Interviewer: The target is the bacterial ribonuclease P protein component: MQVSEFCFPQKYKLKSSDDFRKVFAFRLKFSNAHLALYAMPNGFSFNRLGVAVGKINGNAVVRNRIKRLLREAFRLTREQHHHQGFDLVVVPKKGCLLEILVLQESFLKLTSQGMKFINDKKPR

The starting minibinder is: QQEEYDNYEIFYIIILIAETMFGDEITDEIIQKLYKAFKRAAAKSKSFDKILDAVFKELEKLLKQ

In silico complex, binder last:
């Protein structure tokens, strides 16, 4: 029951460049007006998140705010998506509304699209 | 595969990941090294997988420094 650093937030965090590479190599992408979401099945009973933001998204203050909002949106929606078992990389788009409710809704819609896609391809 | 990546999207995403992982330690030199790795790989192959692997290998090398 004791949460270690690797259980939270490390448990839910993509950490290495190899983690990110594998998600992009799977070539599964969903997007809306706010976010691009890259997804790969991970074999766990929970989702993990990596946030990719850079200088094109703003200065350090803005980038840190984006990271915190996206991690919070992931946390607040976890009950609805944790069973999916995806490694997720999220990239905010130009014009993304940086509001927690908008980001929560985007996460739920995009992860549902990912799950539907995988389930539709599953019978092999 | 729902969407195809093009080479600019591959490089853009890799730069975003590099900036995320290096944080304040990111430098123009690191970006240029990743760009050179991307150009070398793209000149040798049109394979998405080969280009991705080459640039991520360079990224991992730089993260260990």
């Amino acid at each position: 029951m004791q949460v270690s650093e690797f259980c939270f937030p490390q448990k839910y965090k993509l950490k290495s460049s190899d983690d990110f590479r594998k998600v992009f190599a799977f070539r599964l992408k969903f997007s809306n007006a706010h976010l691009a979401l890259y997804a790969m099945p991970n074999g766990f009973s929970f989702n993990r998140l990596g946030v990719a933001v850079g200088k094109i998204n703003g200065n350090a203050v803005v980038r840190n705010r984006i990271k915190r909002l996206l991690r919070e949106a992931f946390r607040l929606t976890r009950e609805q998506h944790h069973h999916q078992g995806f490694d997720l990389v999220v990239v905010p788009k130009k014009g993304c509304l940086l509001e927690i409710l908008v980001l929560q809704e985007s996460f739920l819609k995009l992860t549902s699209q990912g799950m539907k896609f995988i389930n539709d391809k599953k019978p092999r | 595969q729902q969407e195809e990546y093009d080479n600019y999207e591959i490089f853009y995403i890799i730069i975003l990941i590099a900036e995320t992982m290096f944080g304040d330690e990111i430098t123009d030199e690191i970006i240029q090294k990743l760009y050179k790795a991307f150009k070398r790989a793209a000149a040798k192959s049109k394979s998405f997988d080969k280009i991705l692997d080459a640039v991520f290998k360079e990224l991992e090398k730089l993260l260990k420094q």

Designer: All structures and binding effects here are computed predictions, not experimental measurements.

Interviewer: The first step is Gln1His/Glu3His. The binder's Gln1 grazes target Phe117, and its Glu3 forms a salt bridge with target Lys29. What happens?

Designer: Predicted binding is stronger, and both substitutions are kept. His1 brushes target Arg27 and Phe117. His3 gives up the salt bridge but lies against target Arg27 and Lys29, making a backbone-to-backbone hydrogen bond with Arg27. That may anchor the binder's tip, though the two effects can't be separated.

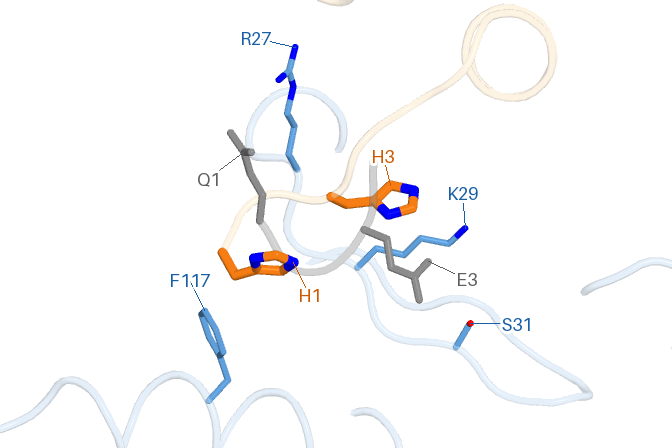
Gln1His/Glu3His near target Arg27, Lys29 and Phe117, with old side chains gray, new ones orange and target residues blue. These views use one predicted model apiece and draw its polar contacts as dashes; the text follows the consensus of the predictions, so the two can differ.

Interviewer: What about Tyr5Val? The tyrosine rests against target Arg27 and Tyr38 and hydrogen-bonds to the backbone of target Phe24.

Designer: This is expected to reduce affinity, so Tyr5 stays. Valine makes no lasting contact, and the binder's His3 loses its backbone bond too. Valine probably lacks the reach, and it has no hydroxyl to offer.

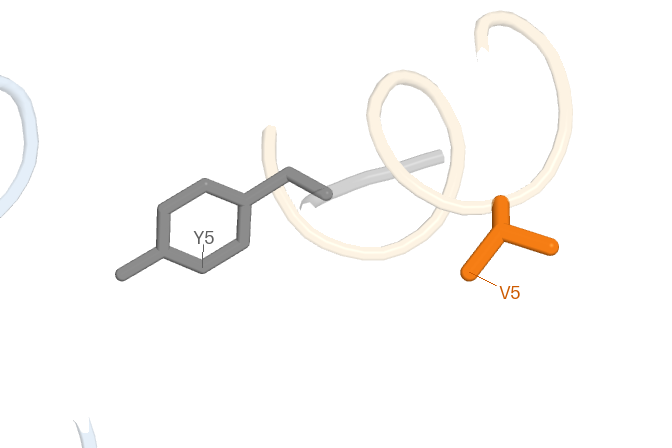
Tyr5Val, with the old binder overlaid on the new pose.

Interviewer: And His3Arg, replacing the histidine that lies against target Arg27 and Lys29?

Designer: Predicted binding is essentially unchanged, and His3 remains. Arginine only grazes target Arg27, without the backbone bond, so that bond may matter less than it first appears.

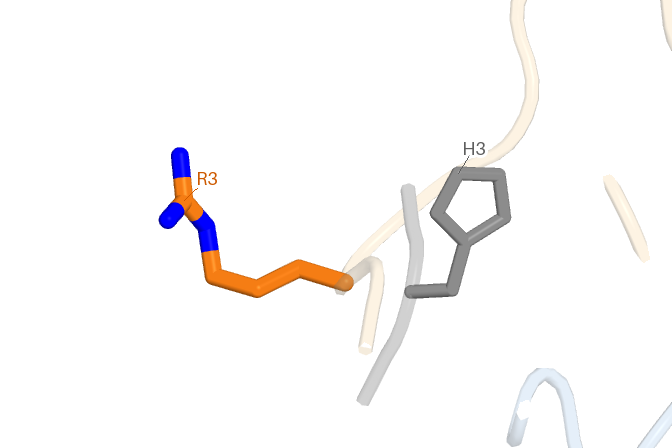
His3Arg, with the old binder overlaid on the new pose.

Interviewer: Next is Glu9Leu/Ile13Lys/Asp24Asn/Glu60Gln. On the target, Glu9 pairs with Lys29 and hydrogen-bonds to Tyr38, Ile13 touches Phe24, Asp24 pairs with Arg63, and Glu60 sits near the like-charged Asp18.

Designer: The modelled interface deteriorates sharply, with no reliable placement of the binder, and the set is dropped. Removing two salt bridges while putting a charge against an aromatic ring could explain it, but no single substitution can be blamed.

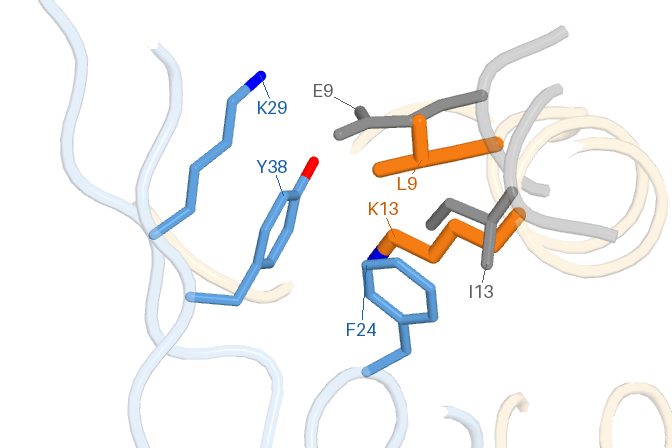
Glu9Leu and Ile13Lys near target Phe24, Lys29 and Tyr38.

Interviewer: Phe48, in the binder's third helix, contacts target Phe24, Ala25 and Arg27. How does Phe48Met fare?

Designer: Predicted binding holds about level, so Phe48 stays. Methionine keeps only the Arg27 contact, while binder Glu4 gains a salt bridge to that same target residue, perhaps offsetting the lost packing.

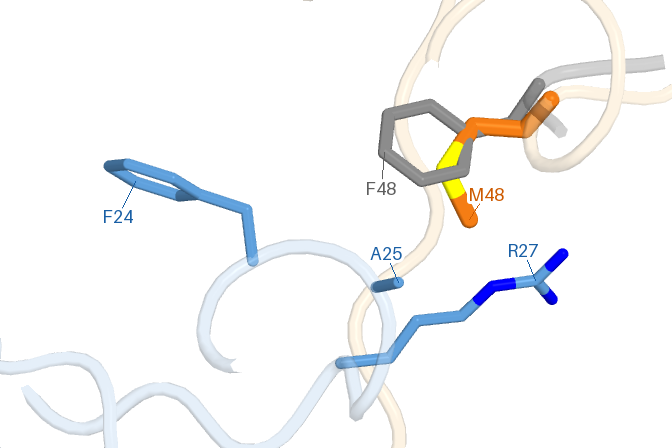
Phe48Met beside target Phe24, Ala25 and Arg27.

Interviewer: Take Ile17Arg/Leu52Tyr/Phe56Ser/Leu63Gln. On the target, Ile17 meets Ser17, Phe20 and Phe24; Leu52 meets Arg21; Phe56 meets Ser17, Asp18 and Arg21; and Leu63 skims Ser17.

Designer: Predicted binding is far weaker, no dependable pose emerges, and none is kept. Arginine plausibly suits the two target phenylalanines poorly, and serine removes a large packing surface, but their separate effects are unknown.

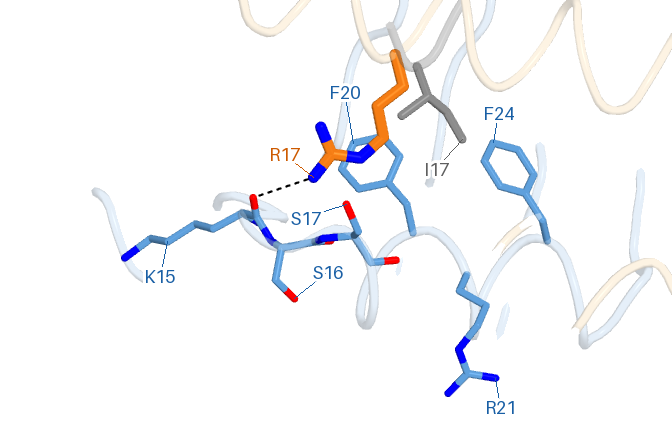
Ile17Arg among target Ser17, Phe20, Arg21 and Phe24.

Interviewer: What does Leu59Ile do, given that the leucine only just reaches target Ser17?

Designer: The variant is predicted to bind more weakly and is set aside. Isoleucine makes the same faint contact, so the contacts don't explain the loss.

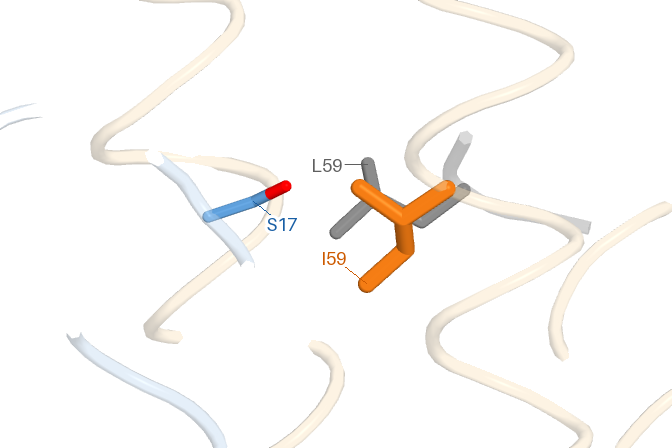
Leu59Ile near target Ser17.

Interviewer: Now His3Gly/Leu16Phe/Asp49Ser/Leu52Asn. His3 holds target Arg27 and Lys29, Leu16 sits on target Ala52, Val53 and Val91, Asp49 brushes target Arg27, and Leu52 touches target Arg21.

Designer: Predicted binding is greatly reduced, without a trustworthy pose, so all four are discarded. Phenylalanine might crowd the target's strand surface, and glycine might loosen the binder's tip, but neither is isolated.

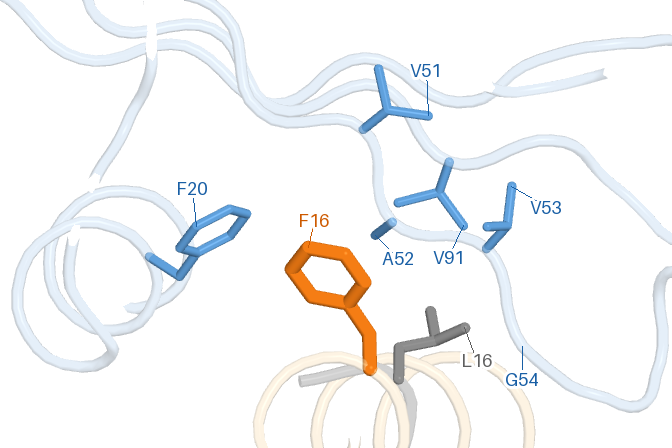
Leu16Phe by target Phe20, Ala52, Val53 and Val91.

Interviewer: Met21 ends the binder's first helix, against target Ser16, Ser17 and Phe20. What comes of Met21Ile?

Designer: There is little change in predicted binding, and it isn't adopted. Isoleucine retains target Ser17 and Phe20. Binder Ile13 gains contact with target Tyr38 while binder Asp24 loses its salt bridge, possibly an even trade.

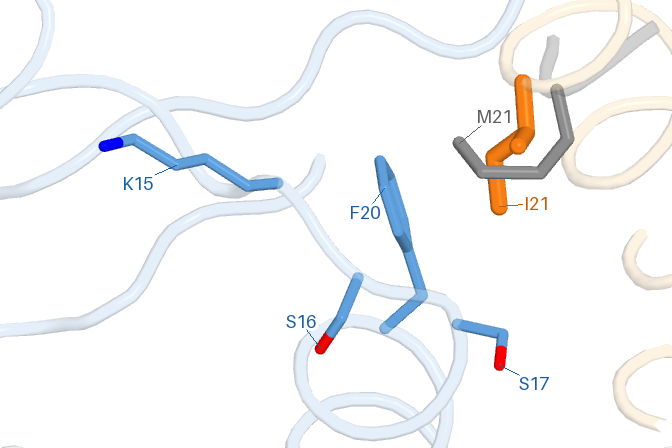
Met21Ile near target Ser16, Ser17 and Phe20.

Interviewer: And Met21Lys, replacing that same methionine?

Designer: This is expected to enhance affinity, and it becomes the best design so far. Lysine touches target Ser16 and hydrogen-bonds to the backbone of target Lys15. Binder Ile26 gains a backbone bond to target Lys55, although binder Glu9 loses its bond to target Tyr38. Since isoleucine brings no gain, this site may welcome a long side chain with a polar tip.

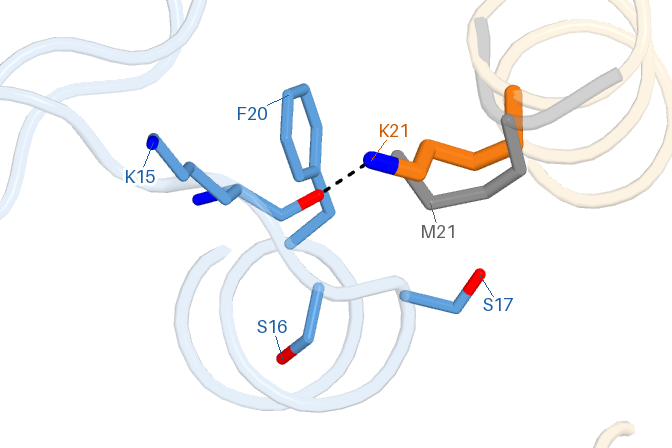
Met21Lys near target Lys15, Ser16, Ser17 and Phe20.

Interviewer: Then comes Gln2His/Ile13Leu/Thr20Val/Leu52Tyr. On the target, Gln2 hydrogen-bonds to the Phe26 backbone, Ile13 touches Phe24, and Leu52 touches Arg21. Thr20 contacts Phe20 and Ala52 and bonds to the Val53 backbone.

Designer: The modelled interface improves, and all four carry forward. His2 has no stable contact here, Leu13 reaches target Tyr38 as well as Phe24, Val20 keeps the packing without the hydrogen bond, and Tyr52 stays on target Arg21. Binder Glu9 regains its bond to target Tyr38 and binder Lys46 gains a backbone bond to target Arg27, while Lys21's new bond disappears. Better hydrophobic fit may help, but credit belongs to the group. Leu52Tyr is also in an earlier, discarded set, so that result doesn't condemn every member.

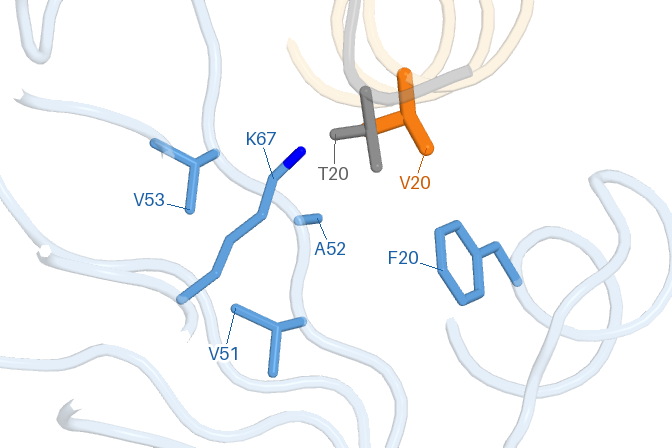
Thr20Val beside target Phe20, Ala52 and Val53.

Interviewer: Consider Glu9Leu/Glu19Trp/Phe48Trp/Asp49Glu. Glu9 bonds to target Lys29 and Tyr38, Glu19 bonds to the backbone of target Lys55, Phe48 covers target Arg21, Phe24 and Ala25, and Asp49 pairs with target Arg21.

Designer: Predicted binding is much weaker, the binder has no credible pose, and the set is dropped. Losing Glu9's polar contacts is again a suspect, though two bulky tryptophans could also be responsible.

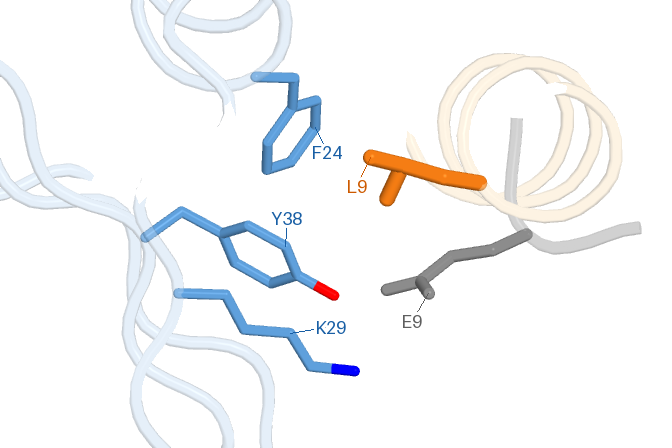
Glu9Leu near target Phe24, Lys29 and Tyr38, with the variant overlaid on the earlier pose.

Interviewer: How about Glu4Pro, where the glutamate only grazes target Arg27?

Designer: Predicted binding is about the same, and Glu4 stays. Proline grazes that arginine too, suggesting this loop position contributes little.

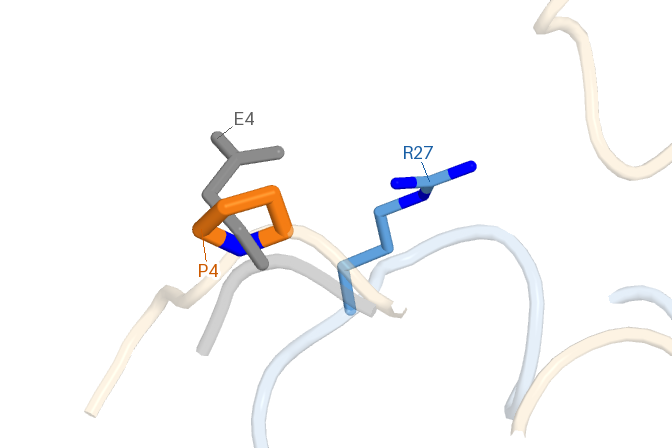
Glu4Pro near target Arg27.

Interviewer: Ile17 nestles among target Ser17, Phe20, Arg21 and Phe24. What follows from Ile17Val?

Designer: The design is predicted to bind more weakly, so isoleucine is retained. Valine, one carbon smaller, no longer reaches target Arg21 and probably fills the space less well.

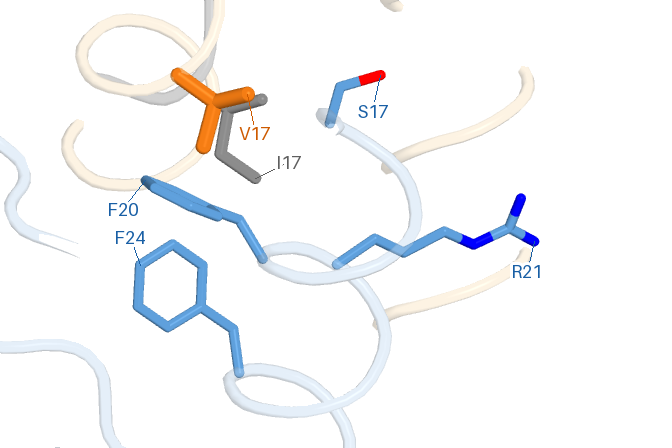
Ile17Val among target Ser17, Phe20, Arg21 and Phe24.

Interviewer: And Glu9Tyr/Leu13Phe? Glu9 bonds to target Lys29 and Tyr38, while Leu13 lies on target Phe24 and Tyr38.

Designer: The modelled interface deteriorates badly, and neither is kept. Phe13 touches the same two rings, but Tyr9 finds no steady partner, and binder His3 and Tyr5 lose contacts. Every variant lacking Glu9 fares much worse, which suggests it matters, though it never changes alone.

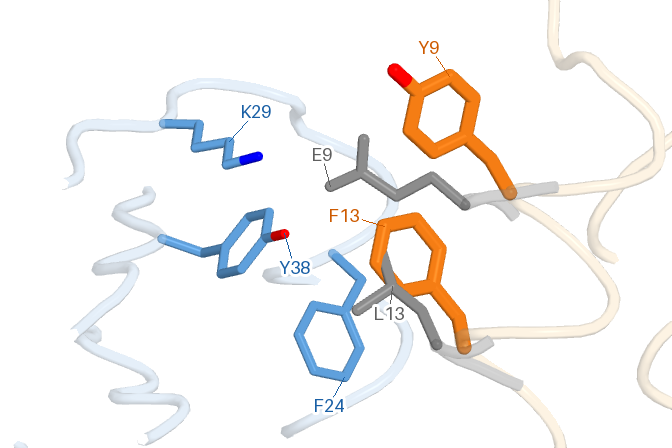
Glu9Tyr/Leu13Phe near target Phe24, Lys29 and Tyr38.

Interviewer: What of Leu16Met/Phe48Val? Leu16 rests on target Ala52, Val53 and Val91, and Phe48 on target Arg21, Phe24 and Ala25.

Designer: The pair is expected to reduce affinity greatly, leaves no reliable pose, and is discarded. Methionine is tolerated at position 48 in an earlier design, so valine may be too short there, or position 16 may need leucine's shape, or both.

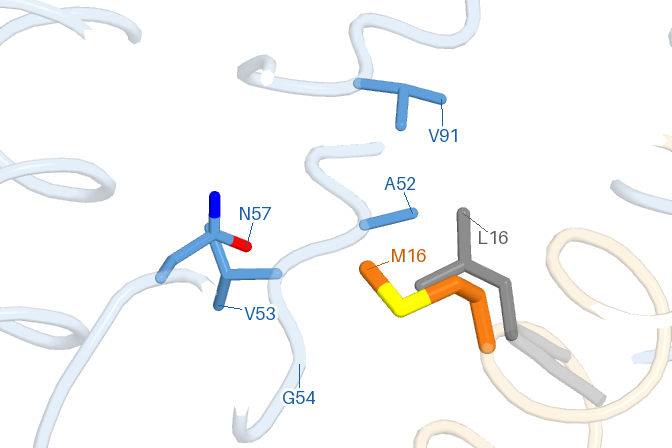
Leu16Met near target Ala52, Val53 and Val91.

Interviewer: Next is Glu19Met. The glutamate leans on target Lys55 and hydrogen-bonds to its backbone.

Designer: Predicted binding is improved, making this the best design so far. Methionine loses the hydrogen bond but lies against target Lys55 and Arg63, and binder Asp24 regains its salt bridge with that arginine. Lysine and arginine have long hydrocarbon stems, which likely suit a flexible nonpolar neighbour.

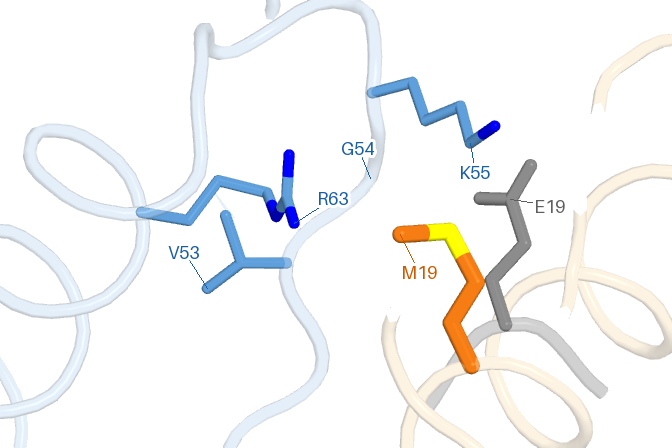
Glu19Met beside target Gly54, Lys55 and Arg63.

Interviewer: And Ile26Val, where the binder's backbone hydrogen-bonds to target Lys55?

Designer: Predicted binding is effectively unchanged, and Ile26 stays. The bond persists with valine, presumably because it doesn't involve the binder's side chain.

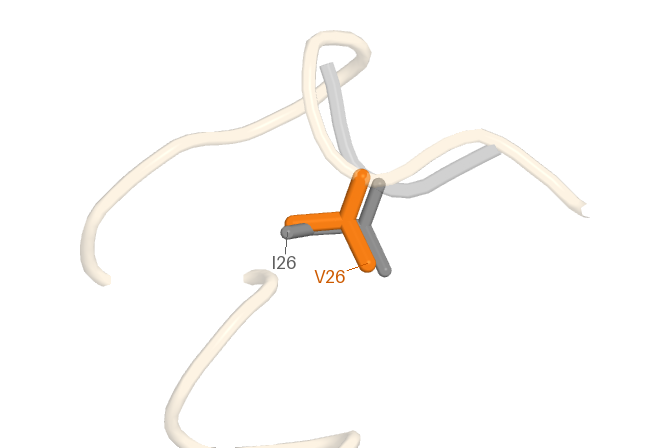
Ile26Val in the binder.

Interviewer: Which design is best overall?

Designer: The one carrying Gln1His/Gln2His/Glu3His/Ile13Leu/Glu19Met/Thr20Val/Met21Lys/Leu52Tyr. It is predicted to bind far more tightly than the start, and its interface is modelled with confidence.

Its sequence is: HHHEYDNYEIFYLIILIAMVKFGDEITDEIIQKLYKAFKRAAAKSKSFDKIYDAVFKELEKLLKQ

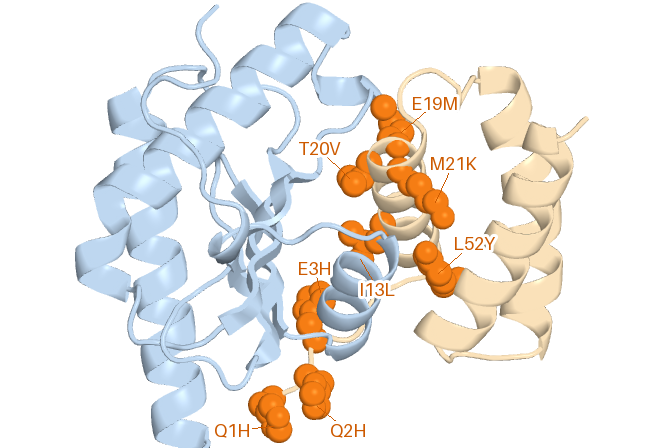
The final complex, with the target pale blue, the binder pale orange and side chains that differ from the start as orange spheres.

Interviewer: So what does this target want from a binder?

Designer: The predictions favor a hydrophobic face on the binder's first helix, with Leu13, Leu16, Ile17 and Val20 covering target Phe20, Phe24, Tyr38, Ala52 and Val91. From the third helix, Phe48 adds packing on target Phe24, and Tyr52 and Asp49 engage target Arg21.

Around that core, they favor binder Tyr5 reaching the backbone of target Phe24, and acids facing the target's basic residues: Glu9 to Lys29 and Asp24 to Arg63. Yet a basic neighbour doesn't always call for an acid, since methionine does better than glutamate at binder position 19. Lysine is preferred at 21, while 4 and 26 tolerate the substitutions tried.

The clearest things to avoid are shrinking binder Tyr5 or Ile17 and swapping Leu59 for isoleucine. Replacing Glu9 or Leu16, or putting charges in the hydrophobic face, also looks unfavorable, though that evidence comes only from combined substitutions.